The surface this binder covers consists of an exposed strand with helices and loops on either side, offering backbone hydrogen bonds, hydrophobic patches and scattered charges. It belongs to the target, the TLP18.3, Psb32 and MOLO-1 founding protein of phosphatase from Propionibacteriales.

The target sequence is: MLAGDDLTPADAKRLRRAVEIAEEASGLRFALYLGGAEDDARADALRLHGSLEDAASTVLVLCDPDLRVLEIVTGTTARRALSDRDCALAAASMRSSFVAGDIVGGLSHGITQMGEAARRPTTLHARTEDD

The starting design is a 94-residue minibinder: MSEDEELERLLRRARRILERERRRGRRRWFPIASGLDELLIALMFAFRADPEFRREYAEENFAIIRYLYEKRNPGLSEEEIDRRARRFLEAVEE

Co-folded model of the target and the binder:
């Protein structure tokens, strides 16, 4: 649990690595916001997502482990590659890890899981690739 | 002061606000994202945490927020940049 303190440099590096991996795999943008949830976390997540640089291609994860909040918002382009079911499976996996006390690991795995679920095809030009 | 210097000052002040909130025992977690999104989330959080900062930059200095989008998105039209900056400021007020 991350309650009470900032992320350690090692934890921040793990989370940034997970974002990088998910973006490389999917071609989507990923954004993680930890903390700060209030009364309507879904509305907060939607509002924050709408302010992002390329919201249509972005998957936002808003998480406040102290309040047991986890919201995942997908933009319209992102939704073509990452379904609501994919997001629900990742969220369930993350919540399971949170119950076990592993917030950073849960987020890292859930983000990479979503990136894999949304995996963009490799180059289609070469005849030696999956054709 | 140049727009680059104003933007840097804004980002440093946002960082100090987030550090202050941490020292006060308020749990404020960081954004983790690539590109502009990490900065946008951090600014949103800092503006929410400090109403005076919010009024100074979000309400009175549309130009500096607009400049942030322009700097990171040189291929977008002026209309799109205006729309994004306006949307950001609306989200801050909500």
């Amino acid at each position: 649990m991350l309650a009470g303190d900032d992320l350690t440099p090692a934890d921040a590096k793990r989370l940034r690595r997970a974002v990088e991996i998910a973006e490389e795999a999917s071609g989507l943008r990923f954004a993680l916001y930890l903390g700060g949830a209030e009364d309507d976390a879904r509305a907060d997540a939607l509002r924050l997502h709408g302010s992002l640089e390329d919201a249509a291609s972005t998957v936002l994860v808003l998480c406040d482990p102290d309040l047991r909040v986890l919201e995942i918002v997908t933009g319209t382009t992102a939704r073509r590659a990452l379904s609501d079911r994919d997001c629900a499976l990742a969220a369930a996996s993350m919540r399971s890890s949170f119950v076990a006390g592993d917030i950073v690991g849960g987020l890292s795995h859930g983000i990479t899981q979503m990136g894999e679920a949304a995996r963009r095809p490799t180059t289609l030009h070469a005849r030696t690739e999956d054709d | 002061m140049s727009e680059d210097e104003e933007l840097e000052r804004l980002l440093r002040r946002a960082r100090r606000i987030l550090e202050r909130e941490r020292r006060r025992g308020r749990r404020r977690w960081f954004p983790i994202a690539s590109g502009l999104d990490e900065l946008l989330i951090a600014l949103m959080f800092a503006f929410r945490a400090d109403p005076e900062f919010r009024r100074e930059y979000a309400e009175e200095n549309f130009a500096i927020i607009r400049y942030l989008y322009e700097k990171r998105n040189p291929g977008l039209s002026e209309e799109e940049i205006d729309r994004r900056a306006r949307r950001f400021l609306e989200a801050v007020e909500e």

The binder lays a short strand against target Leu32, while its second helix crosses target Tyr33, Leu48 and Leu52. All structures and binding outcomes here come from computation, not measurement. Each step tries one or more swaps on the incumbent, the best design so far.

If Met44Tyr is engineered into the second helix, the target is predicted to find the binder a tighter partner. Methionine rests only against target Leu48. Tyrosine keeps that contact and reaches target Asp44 and Arg47, packing against and hydrogen bonding to both. A ring with a polar tip seems to suit this hydrophobic patch and its charged rim. The variant becomes the incumbent.

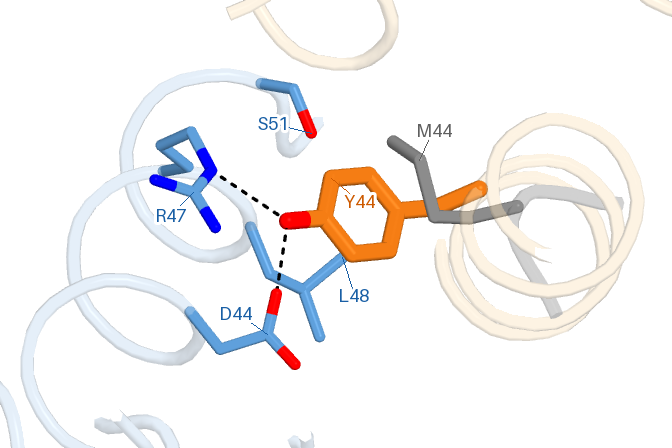
Met44Tyr is shown with the old side chain in gray, the new one in orange, and target Asp44, Arg47, Leu48 and Ser51 in blue. Dashes in these pictures mark polar contacts in a single prediction; a bond that most other predictions lack is treated as absent in the text.

Together, Ile32Ser, Ala33Glu and Asp37Ala greatly weaken predicted binding. In the incumbent, Ile32 lies against target Leu15, Arg16, Val19 and Leu32, Ala33 touches target Ala31, and Asp37 forms a salt bridge with target Arg29. The variant cannot be placed reliably on the target, so its contacts are unknown. Lost packing and charge pairing are plausible causes, but no single swap can be blamed. The incumbent stays.

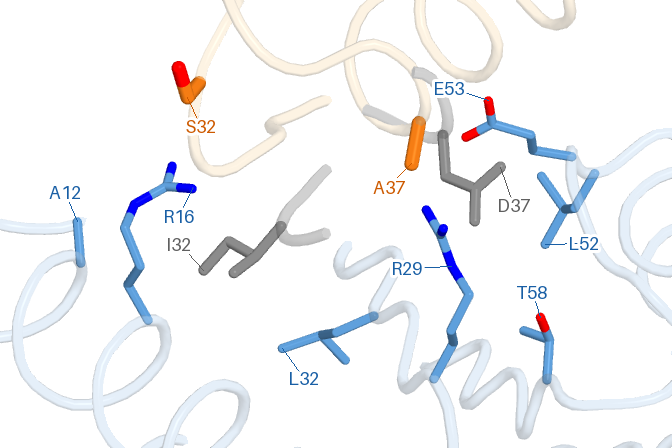
Ile32Ser and Asp37Ala are overlaid on the earlier design's pose, near target Arg16, Arg29, Leu32 and Glu53.

The sequence containing Trp29Ser, Ala33Ile and Arg84Asp is modelled as binding far more loosely. It removes a ring from target Tyr33, adds bulk beside target Ala31, and replaces an arginine that hydrogen bonds to the backbone of target Glu53. Any of these could matter, and again the variant's placement is uncertain. All three swaps are dropped.

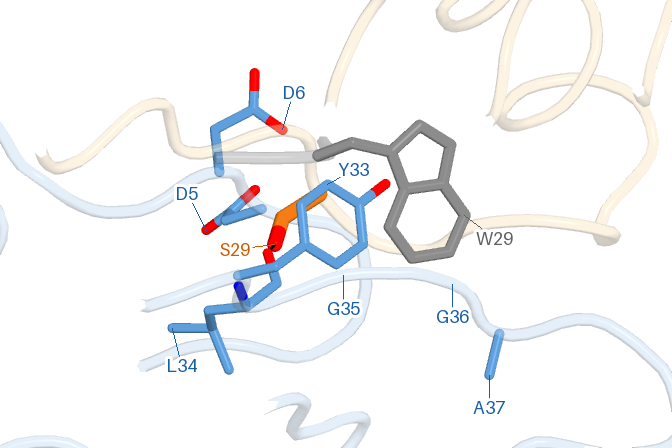
Trp29Ser is shown near target Tyr33, Leu34 and Gly35.

Computed against the incumbent, Trp29Tyr is positive for binding. Both rings extend from the binder's strand to pack against target Tyr33, so the contacts do not explain the gain, although the smaller ring may fit more comfortably. Tyr29 is carried forward.

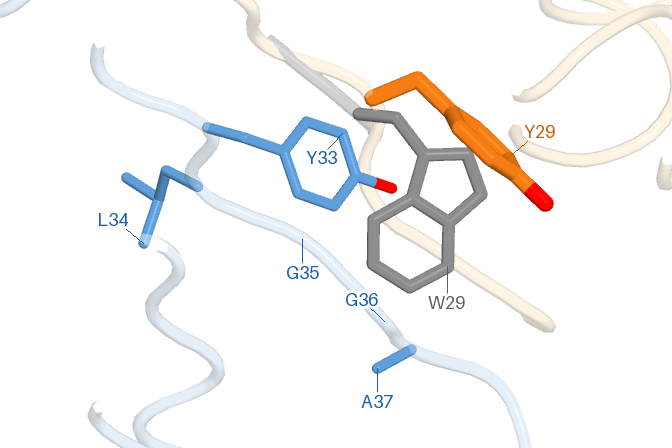
Trp29Tyr appears beside the target segment from Tyr33 to Ala37.

Arg48Trp, in the second helix, sharply weakens predicted affinity. Tryptophan still touches target Glu38 and removes a positive charge near target Arg47, but it gives up the salt bridge to target Asp44. Binder Tyr44 also loses its hydrogen bond to that aspartate. Depriving the carboxylate of these partners probably costs more than easing the repulsion repays, and Arg48 stays.

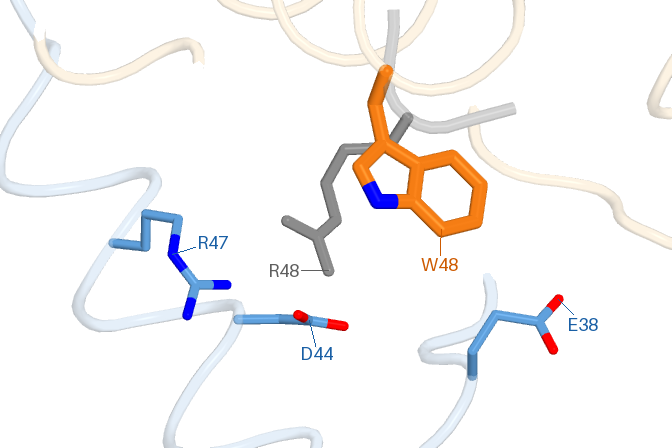
Arg48Trp is shown with target Glu38, Asp44 and Arg47.

If Ile32Ala is built into the strand, the target is expected to find its partner about unchanged. The backbone hydrogen bonding to target Leu32 survives, while contact with target Leu15 is lost. Binder Phe30 now packs against target Ala12, Leu15 and Arg16, which may compensate for the smaller side chain. The incumbent keeps Ile32.

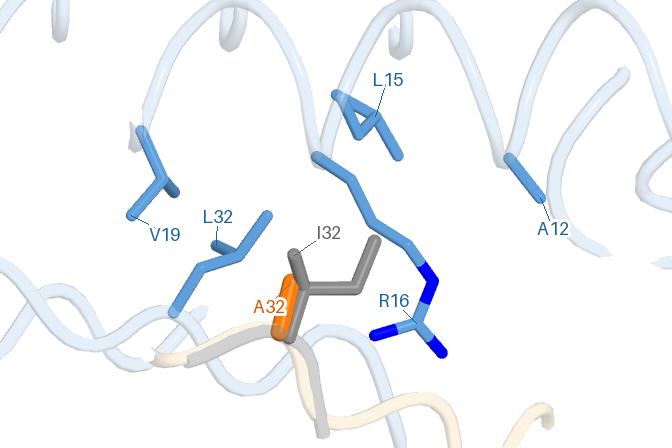
Ile32Ala is shown among target Leu15, Arg16, Val19 and Leu32.

Asp37Pro greatly weakens modelled binding. Near the start of the second helix, aspartate pairs with target Arg29, touches target Leu52 and hydrogen bonds to the backbone of target Glu53. Proline merely rests against Glu53, and binder Arg84 loses its bond to that backbone too. Proline's rigidity and lack of a polar group may both contribute. The swap is discarded.

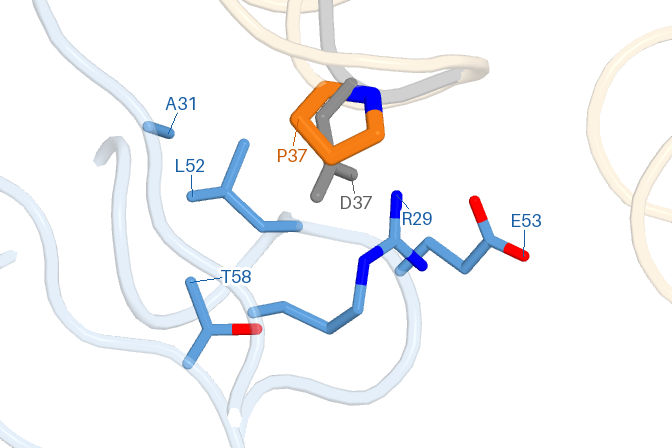
Asp37Pro appears with target Arg29, Leu52 and Glu53.

The sequence carrying Arg22Leu, Tyr29Ile and Leu40Phe is predicted to bind much more loosely. In the first helix, Leu22 loses arginine's salt bridge to target Asp6. Ile29 still touches target Tyr33, while Phe40 meets target Glu53 instead of Leu52. Binder Arg28 also loses its backbone pairing with target Gly36. These effects cannot be separated, and the incumbent stands.

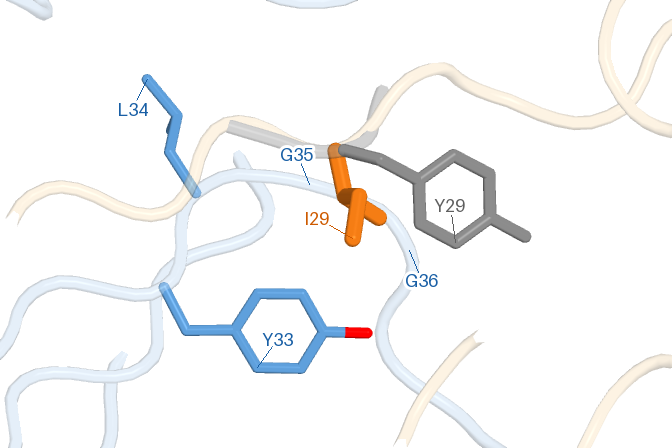
Tyr29Ile is shown beside target Tyr33, Leu34, Gly35 and Gly36.

Computed against the incumbent, Arg28Lys is essentially flat for binding. In the loop before the binder's strand, either residue uses its backbone to bond to target Tyr33 and Gly36. Lysine trades a salt bridge with target Asp66 for contacts along the target's amino terminus, from Met1 to Asp5. Chain ends are often mobile, so touching one may be worth little. Arg28 remains.

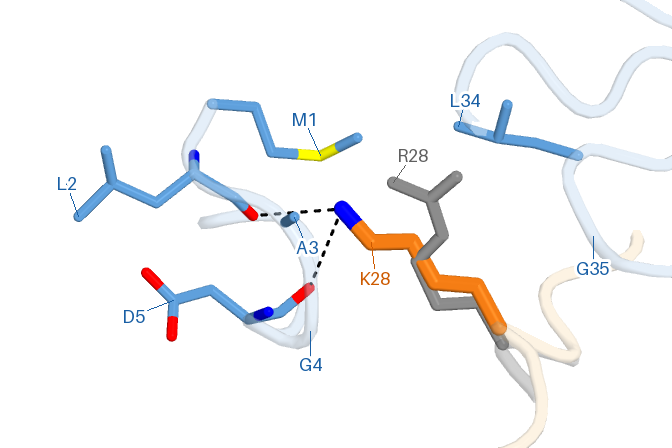
Arg28Lys is shown near target Met1 through Asp5, Leu34 and Gly35.

The combination of Ile32Ala, Asp37Gln and Tyr69Leu strongly reduces expected affinity. Gln37 keeps the bond to the backbone of target Glu53 and adds one to target Thr58, but lacks the salt bridge to target Arg29. In the third helix, Leu69 loses tyrosine's bond to the backbone of target Ser51. Because Ile32Ala alone is about neutral, suspicion falls on the other swaps or on the combination. None is kept.

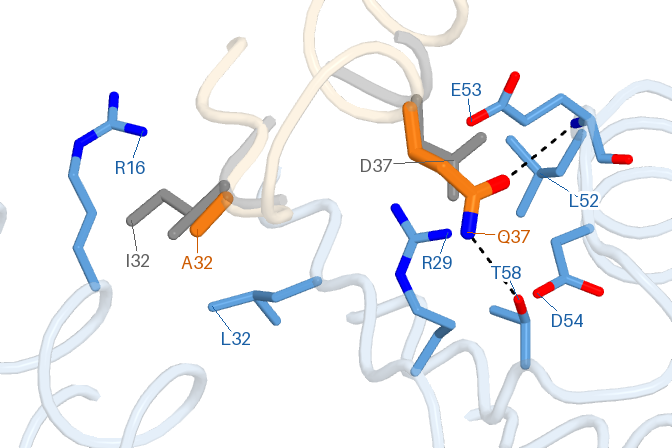
Ile32Ala and Asp37Gln appear with target Arg16, Arg29, Leu32, Glu53 and Thr58.

If Asp37Asn, Phe45Tyr and Glu70Gln are introduced together, the target is predicted to gain a tighter partner. Asn37 gives up the salt bridge to target Arg29 but holds target Leu52 and the Glu53 backbone, without putting a negative charge beside that glutamate. Tyr45 preserves packing against target Tyr33 and Leu48 and adds a hydrogen bond to target Asp44, which loses its salt bridge to binder Arg48. Position 70, in the third helix, makes no lasting target contact before or after. The first two swaps are thus the likelier contributors, though neither is isolated. All three enter the incumbent.

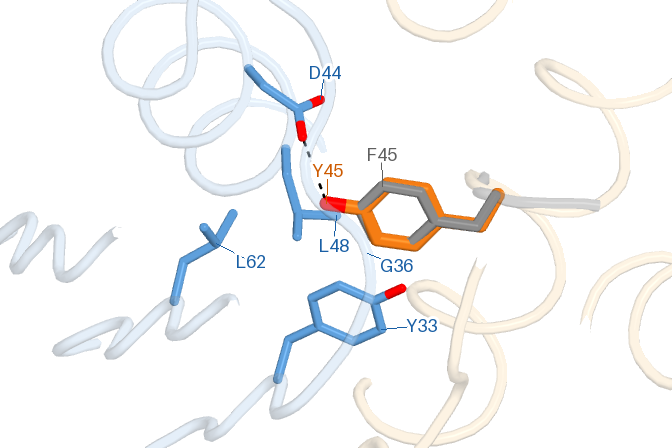
Phe45Tyr is shown with target Tyr33, Asp44 and Leu48.

Gly35Leu, Tyr45Phe and Arg87Leu together greatly weaken computed binding. Phe45 loses the bond to target Asp44, and Leu87, in the fourth helix, loses one to the backbone of target Gly50. Leu35 finds no stable contact, while its loop neighbour Ser34 lets go of target Glu23 and Arg29. The loop may need glycine's flexibility, but this step cannot assign the loss to one swap. The incumbent is retained.

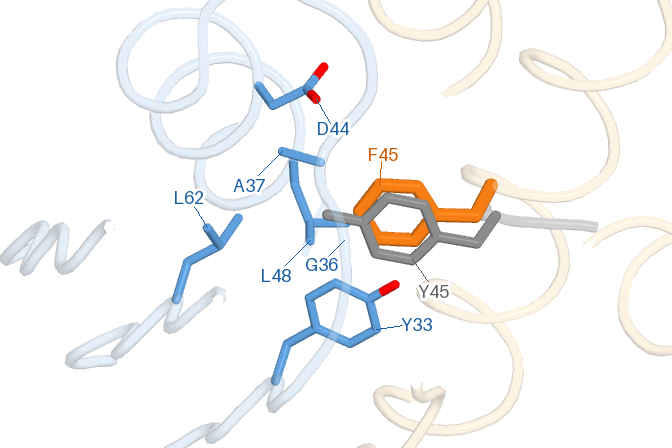
Tyr45Phe appears among target Tyr33, Asp44, Leu48 and Leu62.

The sequence containing Leu36Tyr is modelled as binding more loosely. At the start of the second helix, leucine packs against target Glu53, whereas tyrosine engages it through a backbone hydrogen bond. Binder Arg28 also loses its salt bridge to target Asp6. The larger ring apparently fails to replace leucine's packing, and Leu36 stays.

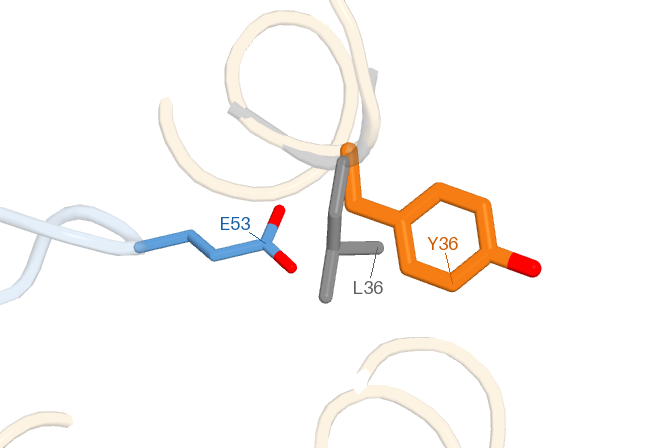
Leu36Tyr is shown next to target Glu53.

Computed against the incumbent, Arg27Glu comes out roughly level for binding. This loop position still touches target Gly36, though its hydrogen bond to the glycine's backbone disappears. Tolerance of a charge reversal suggests that neither that bond nor the positive charge matters much. The swap is not adopted.

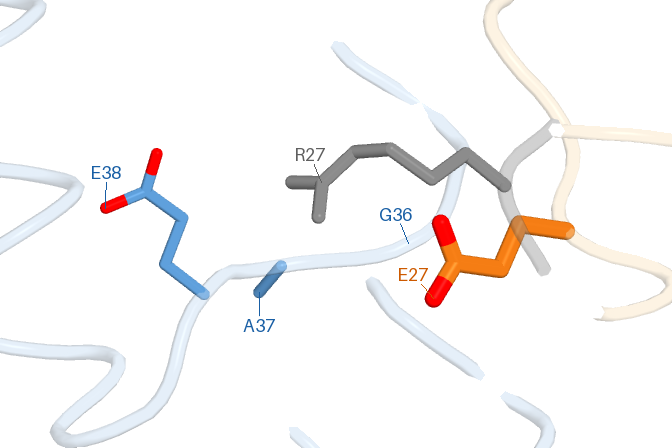
Arg27Glu is shown beside target Gly36, Ala37 and Glu38.

Ser34Asp lowers predicted affinity. In the loop after the strand, serine hydrogen bonds to target Glu23 and, through its backbone, to target Arg29. Aspartate gains a salt bridge to that arginine but faces the glutamate with a like charge. Repulsion and the lost hydrogen bonds probably outweigh the new pairing, so Ser34 remains.

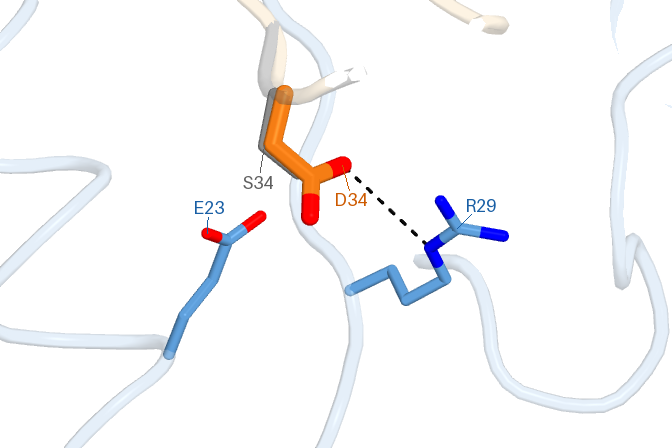
Ser34Asp appears with target Glu23 and Arg29.

If Pro31Ile, Tyr44Phe and Tyr69Ile are engineered in, the target is expected to find the binder a far looser partner. Ile31 gains packing against target Tyr33, and Ile69 loses what was only a glancing contact. Phe44 keeps target Leu48 but cannot hydrogen bond to target Asp44 or Arg47. The missing hydroxyl is a plausible cause, although the accompanying swaps prevent a firm assignment. The incumbent is unchanged.

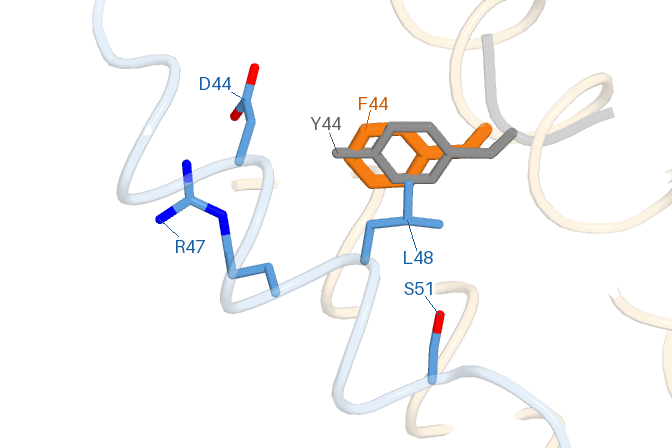
Tyr44Phe is shown with target Asp44, Arg47 and Leu48.

Ala91Arg leaves predicted binding about unchanged. From the fourth helix, alanine only grazes target Arg47 and Ser51, while arginine packs against target Gly50 and Ser51. The added contact may just offset the cost of ordering a long, flexible side chain. Ala91 is kept.

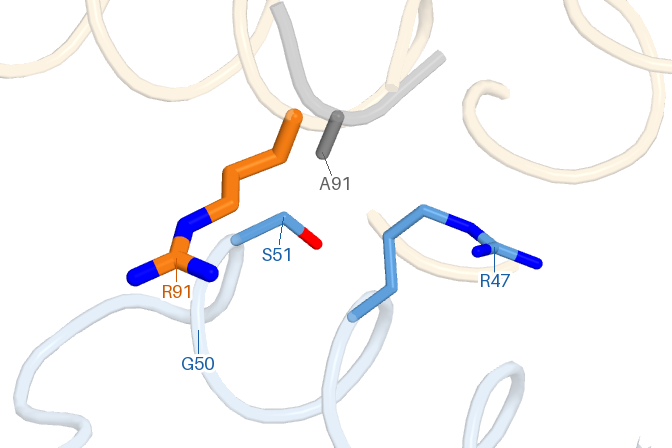
Ala91Arg is shown near target Arg47, Gly50 and Ser51.

The sequence containing Tyr44Lys is predicted to bind far more loosely. Lysine forms a salt bridge with target Asp44 and still touches target Leu48, but loses both packing and hydrogen bonding with target Arg47. Like methionine and phenylalanine, it serves only part of the site, which suggests that tyrosine's advantage lies in engaging the acid, the base and the hydrophobic patch together. Tyr44 stays.

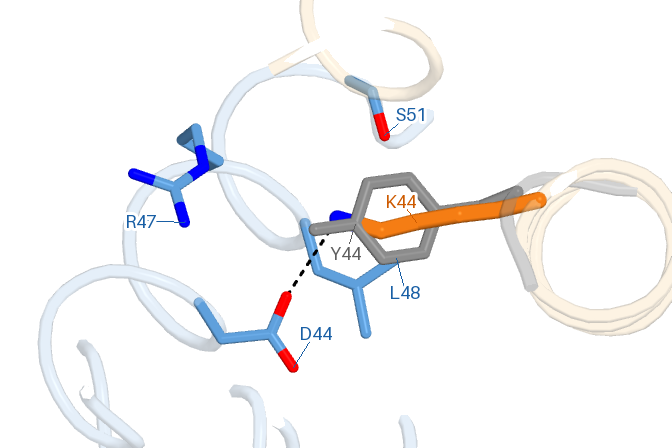
Tyr44Lys appears with target Asp44, Arg47, Leu48 and Ser51.

The best design overall carries Trp29Tyr, Asp37Asn, Met44Tyr, Phe45Tyr and Glu70Gln. It is predicted to bind far better than the starting design, with a confidently modelled interface.

Its sequence is: MSEDEELERLLRRARRILERERRRGRRRYFPIASGLNELLIALYYAFRADPEFRREYAEENFAIIRYLYQKRNPGLSEEEIDRRARRFLEAVEE

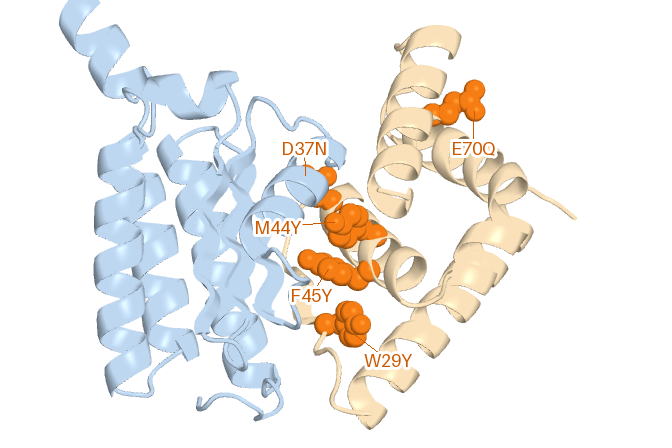
The whole final complex shows the target in pale blue and the binder in pale orange, with side chains that differ from the start as orange spheres.

Against this target, the predictions favor a helix that covers target Tyr33 and Leu48 while supplying polar partners to the charges nearby. The clearest preference is tyrosine at binder position 44, supported by arginine at 48 and, on evidence from combined swaps, tyrosine at 45. Toward target Glu23 and Glu53, they favor uncharged residues: serine at binder position 34, leucine at 36 and probably asparagine at 37. Along the paired strands, tyrosine is preferred to tryptophan at binder position 29, while 32 accepts isoleucine or alanine with its backbone bonding intact. Binder positions 27, 28 and 91 tolerate the swaps tried without gaining from them.

The changes to avoid are proline at binder position 37, bulky rings at 36 and 48, and new salt bridges that sacrifice neighbouring interactions, as with aspartate at 34 or lysine at 44. Where the target sets an acid beside a base, the predictions tend to favor a neutral, hydrogen-bonding side chain over a charged one.